# Antibody substitutions against a bacterial cupin domain-containing protein

Target, a bacterial cupin domain-containing protein: MTDKGPEPFVTDIEDATLGNTAFRDTLWTGKYLQLTVMSIPPGGVVGGEIHDDHDQFIRIESGKAQVVMGPAKDDITFDETVGDDWIALIPAGKFHNIINIGDEDLKLYSLYGPPEHKPGTRHETFADACADPQETDMV

Starting antibody Fv, with VH and VL each numbered sequentially: VH: QVQLQESGAGLVKPSETLSLTCGVAGGSISYKFWSWIRQPPGKGLEWIGEIFYSEHTAYNPSLKSRVTISVDTSKSQFSLKLSSVTAADTAVYYCARRDIFSPIAFLFDYWGQGTLVTVSS VL: DIQMTQSPSILSASVGDRVTITCRASQSIYNQLAWYQQKPGKAPTLVIYDASTLLSGVPSRFSGTESGTEFTLTISSLQPDDFATYYCQQALELPFTFGQGTKLEIK

A model of the two together, with the target as the first chain:
């Protein structure tokens, strides 16, 4: 899917999220918001990250996950098991990770404020994301 | 340094249950996937299954009907039970850790030494 | 399940030889492939991940490449320490699956 930003954009987010097969795909990048969709296979992870300059909203469209947060990766102070229609709000500067603990693909979408990824960023796999030199917030 | 150690009976009779425990030392059992992987003599590796520290499990479909993996976080241990064993289940059994961090999140970064379990009358 | 087919099963070579071990996935796994080395009586140890990235501390004589669903481990000049059994693992999805192994022996 091509990044539609910064033009006006309206979509069925459920269809876009459930239909996505990439680890990460960017749907829309604007001045203050960025929308991405993700698909995480069973036993997979989003990957531990800290976004010093961004708040992040995540909504689980389908699946079962563990959401962890804390001041650092070795200091988890927040821990929830979540499913369909749950959200996570991740403050700037917080370590977070999301682990697919279900037996089906975890489908989620995310809003960053302000934009985190280079416009049009697409990662077919977790390893593509790890290898991307533009992805500097992984810890 | 994280260390994993398998323990349990090395000889199991056919039709009975194979039972192993893996002790985890030198690191936290929390926020990790804990796996069992086996290797029949002279053959390749087979992933049996895993448990997340929060007790959510995933099993190899080929073994799912006979496998139970459990975790006891208070003892820093996880275990394998494999029911209705036959001679085909004779193997070296390894416990292994899979972390939740990039870039090796789908890879096994720490392994036990392995323990041979023989299924014989 | 993703099947990993590894060849050859046994490879005889001498110190200083260049050797190549091949692993083929039954479907696309992108670059999600790892190579492990296993010495007799020991657990496997990770050598390469993401098809071509050497784990820290692994000698530069080891390299990995990919072409479609075919993956290759190359050792450019064998050393005595390199005689072992090598396994590939797909790291894309559950169940994790391994190749059957290649035993690298002294000729």
């Amino acid at each position: 899917m091509t990044d539609k930003g910064p033009e006006p954009f309206v979509t069925d987010i459920e269809d876009a999220t459930l239909g996505n097969t990439a680890f990460r795909d960017t749907l829309w990048t604007g001045k203050y918001l960025q929308l991405t969709v993700m698909s995480i296979p069973p036993g997979g992870v989003v990957g531990g990250e800290i976004h010093d300059d961004h708040d992040q909203f995540i909504r689980i469209e389908s699946g079962k996950a563990q959401v962890v947060m804390g001041p650092a990766k070795d200091d988890i102070t927040f821990d929830e098991t979540v499913g369909d229609d749950w959200i996570a709000l991740i403050p700037a500067g917080k370590f977070h990770n999301i682990i697919n603990i279900g037996d089906e693909d975890l489908k989620l979408y995310s809003l960053y404020g302000p934009p985190e990824h280079k416009p049009g960023t697409r990662h077919e796999t977790f390893a593509d994301a790890c290898a991307d030199p533009q992805e500097t917030d992984m810890v | 340094q994280v260390q994993l150690q398998e323990s349990g009976a090395g000889l199991v009779k056919p039709s009975e249950t194979l039972s192993l425990t893996c002790g985890v030392a030198g690191g936290s059992i929390s926020y990790k996937f804990w796996s069992w992987i086996r290797q029949p003599p002279g053959k390749g590796l087979e992933w049996i299954g895993e448990i997340f520290y929060s007790e959510h499990t995933a099993y190899n479909p080929s073994l799912k009907s006979r496998v139970t993996i459990s975790v006891d976080t208070s003892k820093s241990q996880f275990s394998l039970k494999l029911s209705s064993v036959t001679a085909a289940d004779t193997a070296v059994y390894y416990c292994a850790r899979r972390d939740i961090f990039s870039p090796i999140a789908f890879l096994f970064d720490y392994w036990g030494q392995g323990t041979l379990v023989t299924v014989s009358s | 399940d993703i099947q990993m087919t590894q060849s050859p099963s046994i490879l005889s070579a001498s110190v200083g030889d260049r050797v190549t071990i091949t692993c083929r996935a039954s479907q696309s796994i992108y670059n999600q492939l790892a190579w492990y080395q296993q010495k007799p009586g020991k657990a496997p140890t990770l050598v390469i991940y993401d098809a071509s990235t050497l784990l820290s501390g692994v000698p530069s004589r080891f390299s990995g490449t990919e072409s479609g669903t075919e993956f290759t481990l190359t050792i450019s000049s064998l050393q005595p320490d390199d005689f072992a059994t090598y396994y590939c693992q797909q790291a894309l999805e559950l169940p994790f699956t391994f190749g059957q192994g290649t035993k690298l022996e002294i000729k």

All structures and binding effects here are computed predictions that would need confirming by experiment.

## Variant 1

Do Y to R at VH position 31 and F to Y at VH position 106 together improve predicted binding?

Prediction: No, they are roughly neutral, so the starting design remains the current lead. In CDR-H1, R31 replaces a hydrogen bond to target D79 with a salt bridge but loses target V68. In CDR-H3, Y106 trades target P41 and G43 for F126 and a hydrogen bond to the V45 backbone. VH S54 also loses its bond to target Q66, so gains and losses may cancel.

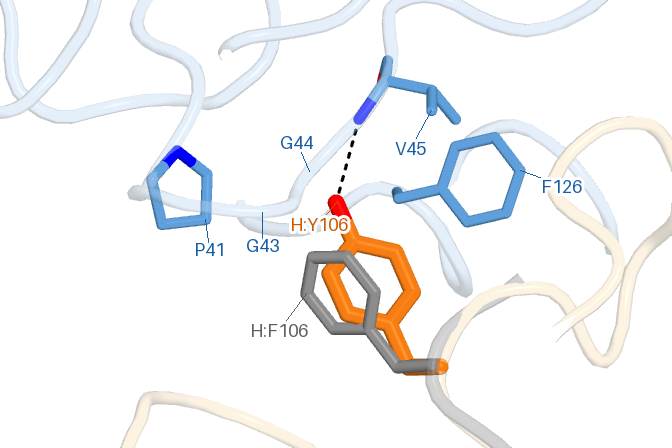
VH position 106 changes from F (gray) to Y (orange) beside target P41, G43, G44, V45 and F126 (blue). In every panel, a dashed line is a polar contact in that particular model; the text goes by what most predictions agree on, which may be fewer bonds.

## Variant 2

True or false: R to K at VH position 98 strengthens predicted binding.

Prediction: False; it gets far weaker. In CDR-H3, R98 touches target G43 and hydrogen-bonds to its backbone, whereas the lysine variant cannot be placed reliably. Positive charge alone seems insufficient without arginine's reach and bonding geometry.

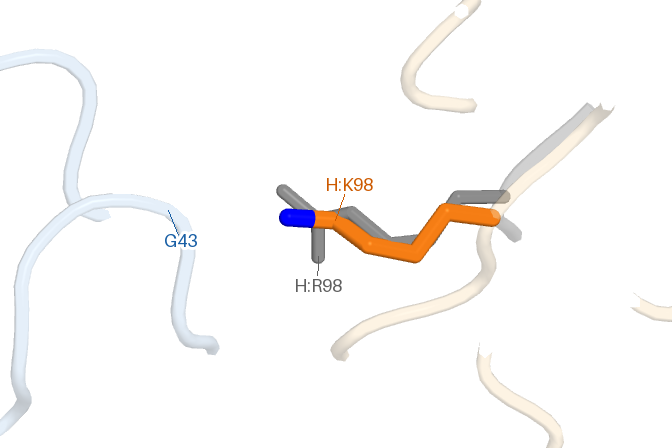
R to K at VH position 98, overlaid on the earlier pose, with target G43.

## Variant 3

Is a variant with F to N at VH position 33 and P to M at VH position 103 worth synthesizing for tighter binding?

Prediction: No, it probably binds far worse. F33 in CDR-H1 covers target G43 and I99, while P103 in CDR-H3 meets target C130. No dependable binding mode emerges. Lost aromatic packing or loop rigidity could be responsible, but the pair cannot be separated here.

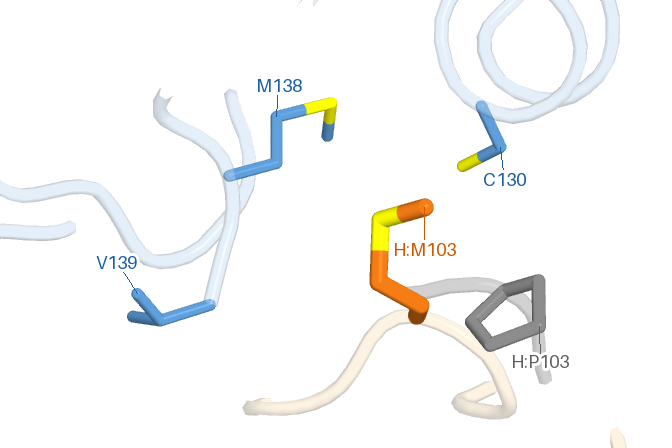
P to M at VH position 103, with target C130, M138 and V139.

## Variant 4

Does the antibody bind better with A to K at VH position 105?

Prediction: No, it is expected to bind far worse. This CDR-H3 alanine rests against target F126, and with lysine the docking becomes uncertain. A long, charged side chain probably fits poorly beside that ring.

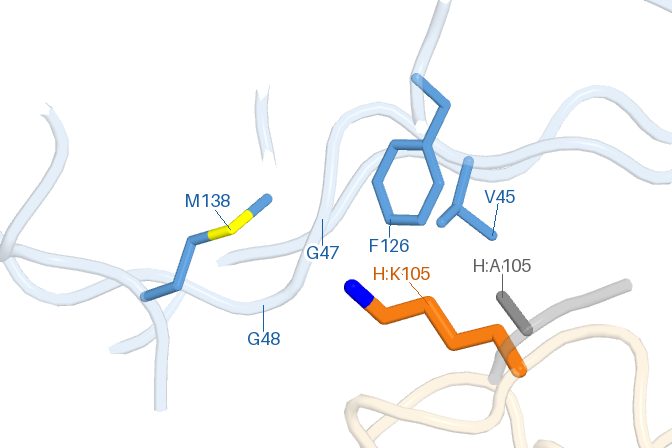
A to K at VH position 105, with target V45, F126 and M138.

## Variant 5

Is A to F at VH position 58 deleterious to predicted binding?

Prediction: No, it is highly advantageous, and this variant becomes the current lead. The CDR-H2 alanine makes no lasting target contact, while phenylalanine reaches target P42, G43 and I101. The ring appears to fill unused space, outweighing the loss of VH R98's packing against target G43.

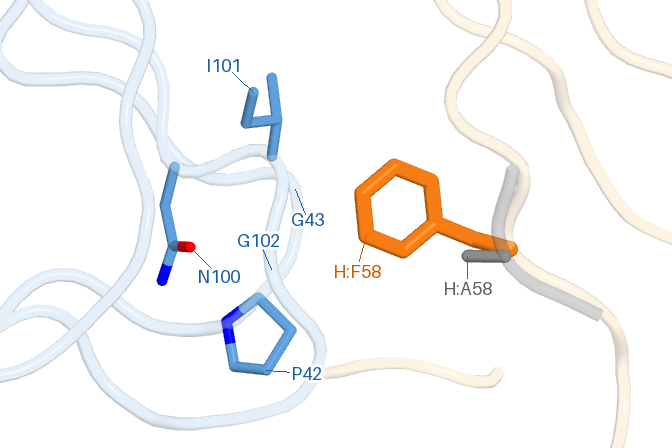
A to F at VH position 58, with target P42, G43 and I101.

## Variant 6

Does H to L at VH position 56 improve predicted binding?

Prediction: No, it makes it far worse. H56 in CDR-H2 lies against target I101. Leucine might seem a natural partner for isoleucine, yet it gives no trustworthy pose. Histidine's flat shape or polarity may matter, though that contact alone does not explain the drop.

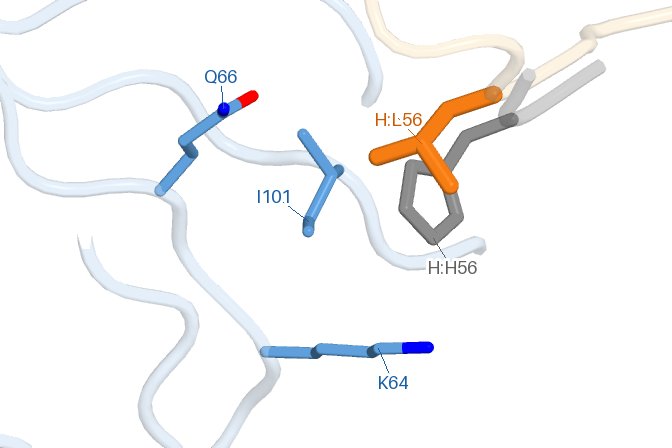
H to L at VH position 56, with target K64, Q66 and I101.

## Variant 7

True or false: P to L at VH position 103 strengthens predicted binding.

Prediction: False; it gets weaker. Leucine keeps the contact with target C130, but neighboring VH S102 loses its packing against target F126 and C130. Proline probably holds CDR-H3 in a useful shape.

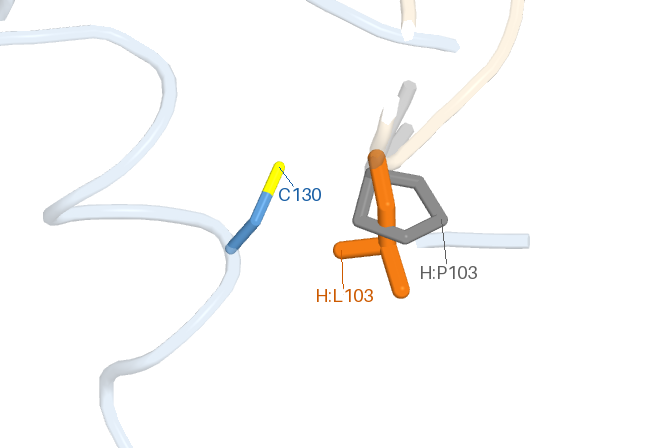
P to L at VH position 103, with target C130.

## Variant 8

Is a variant with Y to H at VH position 31 and R to S at VH position 98 worth making for higher affinity?

Prediction: No, its computed binding is far worse. VH Y31 packs against target V68 and I76 and hydrogen-bonds to D79, while VH R98 bonds to target G43. With both shortened, the antibody has no convincing placement, and either substitution could be responsible.

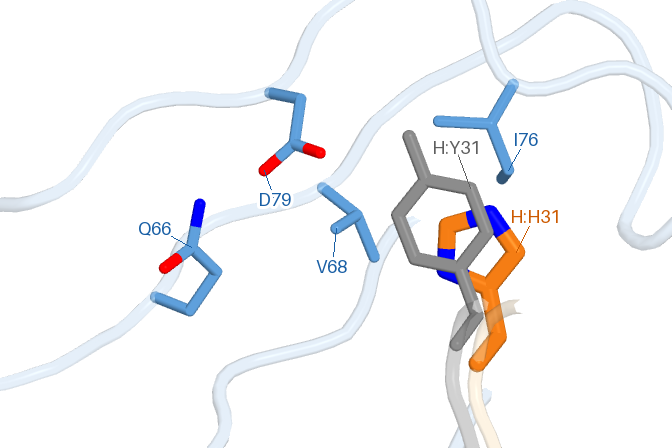
Y to H at VH position 31, with target V68, I76 and D79.

## Variant 9

Does the antibody bind better with I to L at VH position 100?

Prediction: No, modelled binding is worse. Both side chains touch target V45 and I99, but with leucine the CDR-H3 backbone loses its hydrogen bond to target N97. Isoleucine's branch near the backbone may help align that bond.

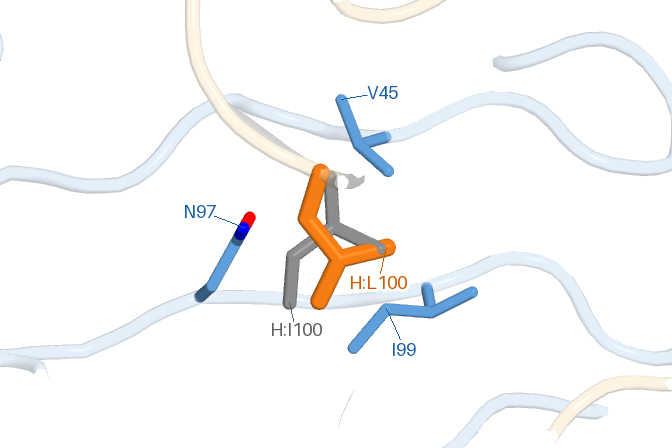
I to L at VH position 100, with target V45, N97 and I99.

## Variant 10

Is D to V at VL position 50 deleterious to predicted binding?

Prediction: No, it is about neutral, and the current lead keeps aspartate. Either residue at this CDR-L2 position touches target A127, suggesting that the contact does not depend on charge.

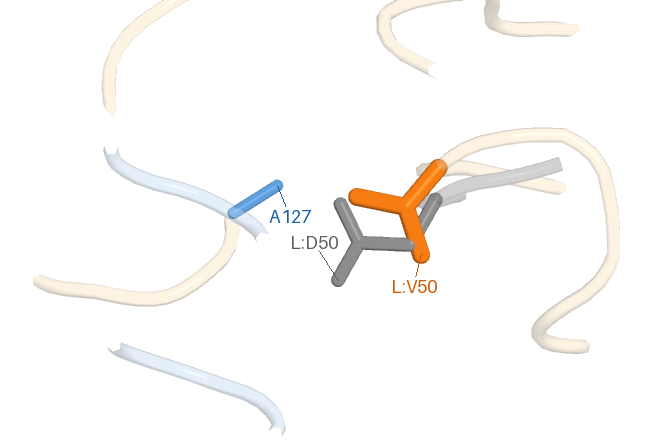
D to V at VL position 50, with target A127.

## Variant 11

Does L to V at VL position 94 improve predicted binding?

Prediction: No, it makes it worse. L94 in CDR-L3 sits against target P42, which valine only grazes. The shorter side chain probably buries less of the proline ring.

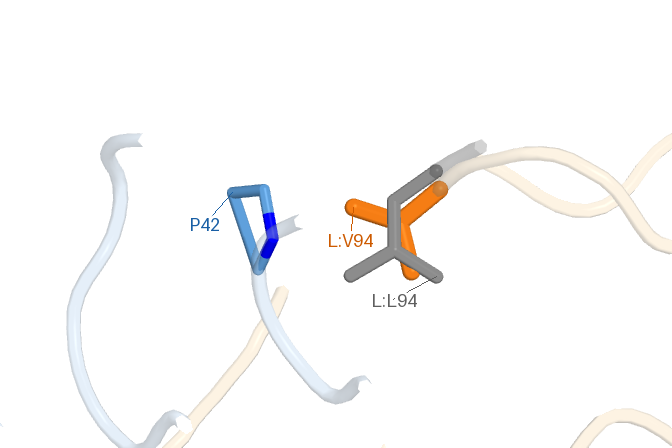
L to V at VL position 94, with target P42.

## Variant 12

True or false: Y to L at VH position 53 plus N to K at VL position 31 strengthens predicted binding.

Prediction: True, it improves, and both substitutions enter the current lead. In CDR-H2, hydrogen bonds to target Q66 and D79 give way to leucine packing against Q66. In CDR-L1, asparagine brushes target T125, A127 and D128, while lysine makes no stable contact.

Elsewhere, VH S102 and VL Q32 gain hydrogen bonds to the target backbone at G47 and A127, respectively, and VH Y31 gains packing against target D79. VH S54 loses its bond to target Q66, and VH S102 leaves target F126 and C130. The benefit may come from this resettling, and neither substitution can be credited alone.

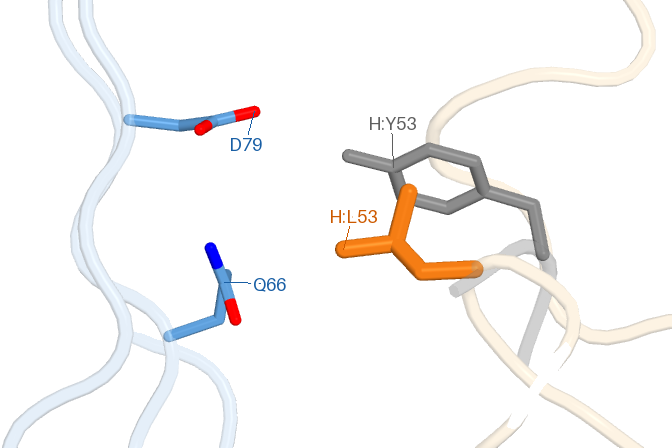
Y to L at VH position 53, with target Q66 and D79.

## Variant 13

Is the variant with R to M at VH position 98 worth synthesizing for tighter binding?

Prediction: No, it is expected to bind far worse. Methionine cannot reproduce arginine's hydrogen bond to target G43 and finds no steady partner. VH Y31 and F52 also lose some packing, and VH I100 loses its bond to target N97, suggesting that arginine anchors the wider interface.

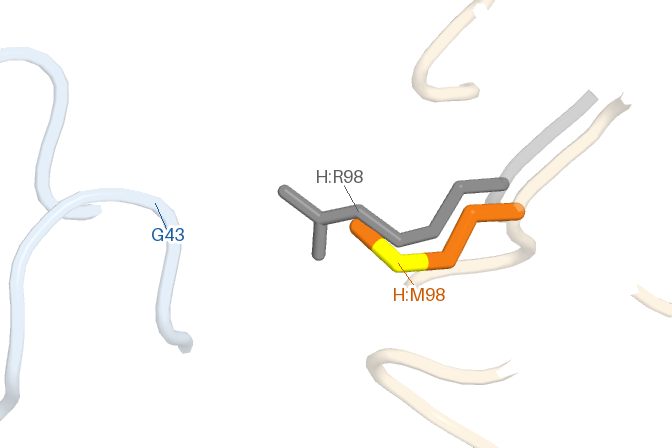
R to M at VH position 98, with target G43.

## Variant 14

Does the antibody bind better with F to V at VH position 52?

Prediction: No, computed binding is worse. The CDR-H2 phenylalanine spans target Q66, I99 and I101, whereas valine only skims I101. This patch seems to need a broad side chain.

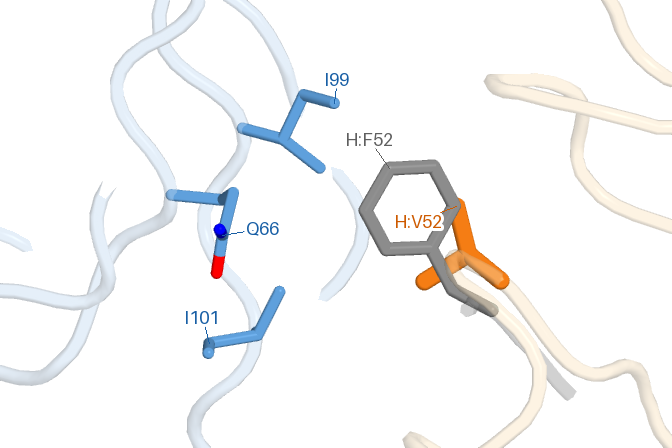
F to V at VH position 52, with target Q66, I99 and I101.

## Variant 15

Is combining F to E at VH position 52 with R to L at VH position 98 deleterious to predicted binding?

Prediction: Yes, severely. The pair removes both the ring covering target Q66, I99 and I101 and the hydrogen bond to target G43, and no reliable complex emerges. A charge beside two isoleucines may add to the cost, though each substitution's share is unknown.

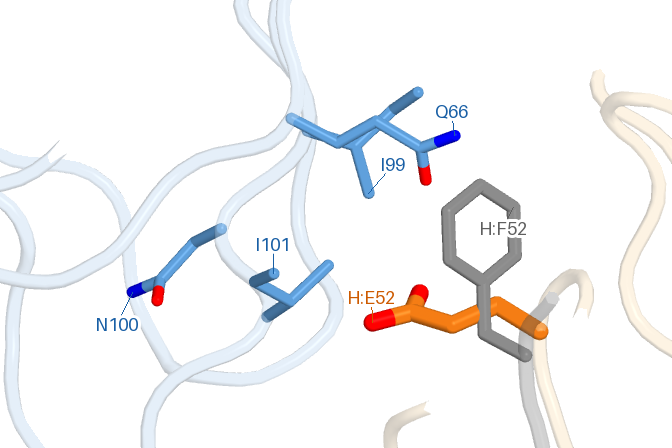
F to E at VH position 52, with target Q66, I99 and I101.

## Variant 16

Does F to Y at VH position 106, on its own, improve predicted binding?

Prediction: Yes, and it joins the current lead. Tyrosine gives up target P41 but keeps G44 and F126 and hydrogen-bonds to the V45 backbone, presumably through its hydroxyl. VH S102 also regains target F126. In variant 1, the accompanying VH R31 may have masked this benefit, although the backgrounds differ too.

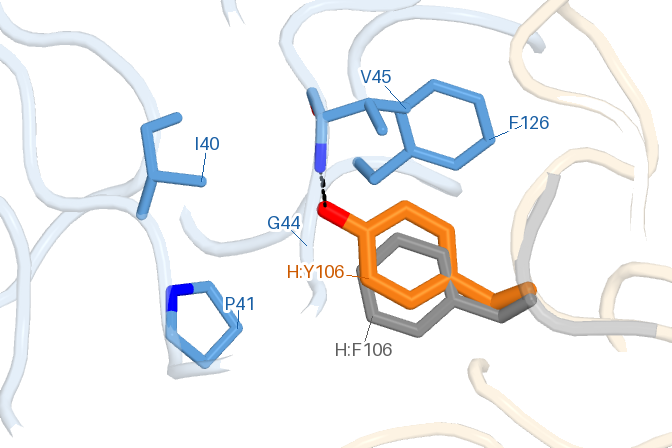
F to Y at VH position 106, with target P41, G44, V45 and F126.

## Variant 17

True or false: I to R at VH position 100 strengthens predicted binding.

Prediction: False; it gets far weaker. VH I100 nestles against target V45 and I99, with its backbone bonded to target N97. The arginine variant has no clear pose, plausibly because a long, charged group suits this nonpolar patch poorly.

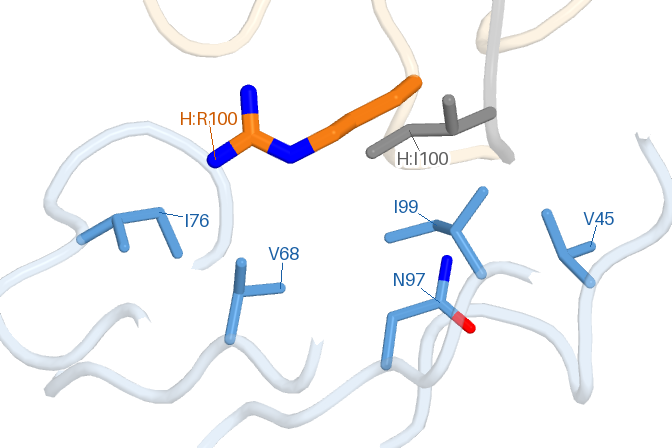
I to R at VH position 100, with target V45, N97 and I99.

## What this target wants from a binder

Variant 16 is the best design, predicted to bind far better than the start, with a confidently modelled interface. It carries the new residues VH L53, F58 and Y106 and VL K31.

Final sequence: VH: QVQLQESGAGLVKPSETLSLTCGVAGGSISYKFWSWIRQPPGKGLEWIGEIFLSEHTFYNPSLKSRVTISVDTSKSQFSLKLSSVTAADTAVYYCARRDIFSPIAYLFDYWGQGTLVTVSS VL: DIQMTQSPSILSASVGDRVTITCRASQSIYKQLAWYQQKPGKAPTLVIYDASTLLSGVPSRFSGTESGTEFTLTISSLQPDDFATYYCQQALELPFTFGQGTKLEIK

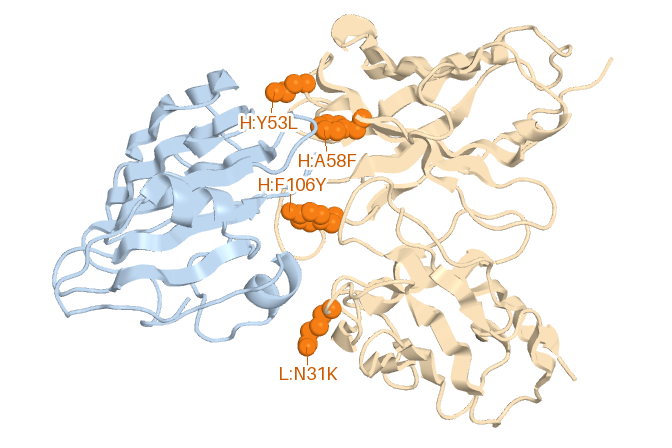
The final complex, with the target pale blue, the antibody pale orange and substituted side chains as orange spheres.

The predictions favor aromatic rings at VH 52 and 58, covering the target around P42, I99 and I101. They also favor hydrogen-bond donors facing the target's glycine-rich loop: VH R98 for G43 and VH Y106 for V45. CDR-H3 does best retaining I100, P103 and a small A105, with VH H56 and VL L94 preferred over the replacements tried. VH Y31, F33 and L53 contact the target too, but are tested only in pairs. VL 50 tolerates either aspartate or valine.

The predictions argue against replacing VH R98, shrinking VH 52 or VL 94, and putting long, charged side chains at VH 100 or 105.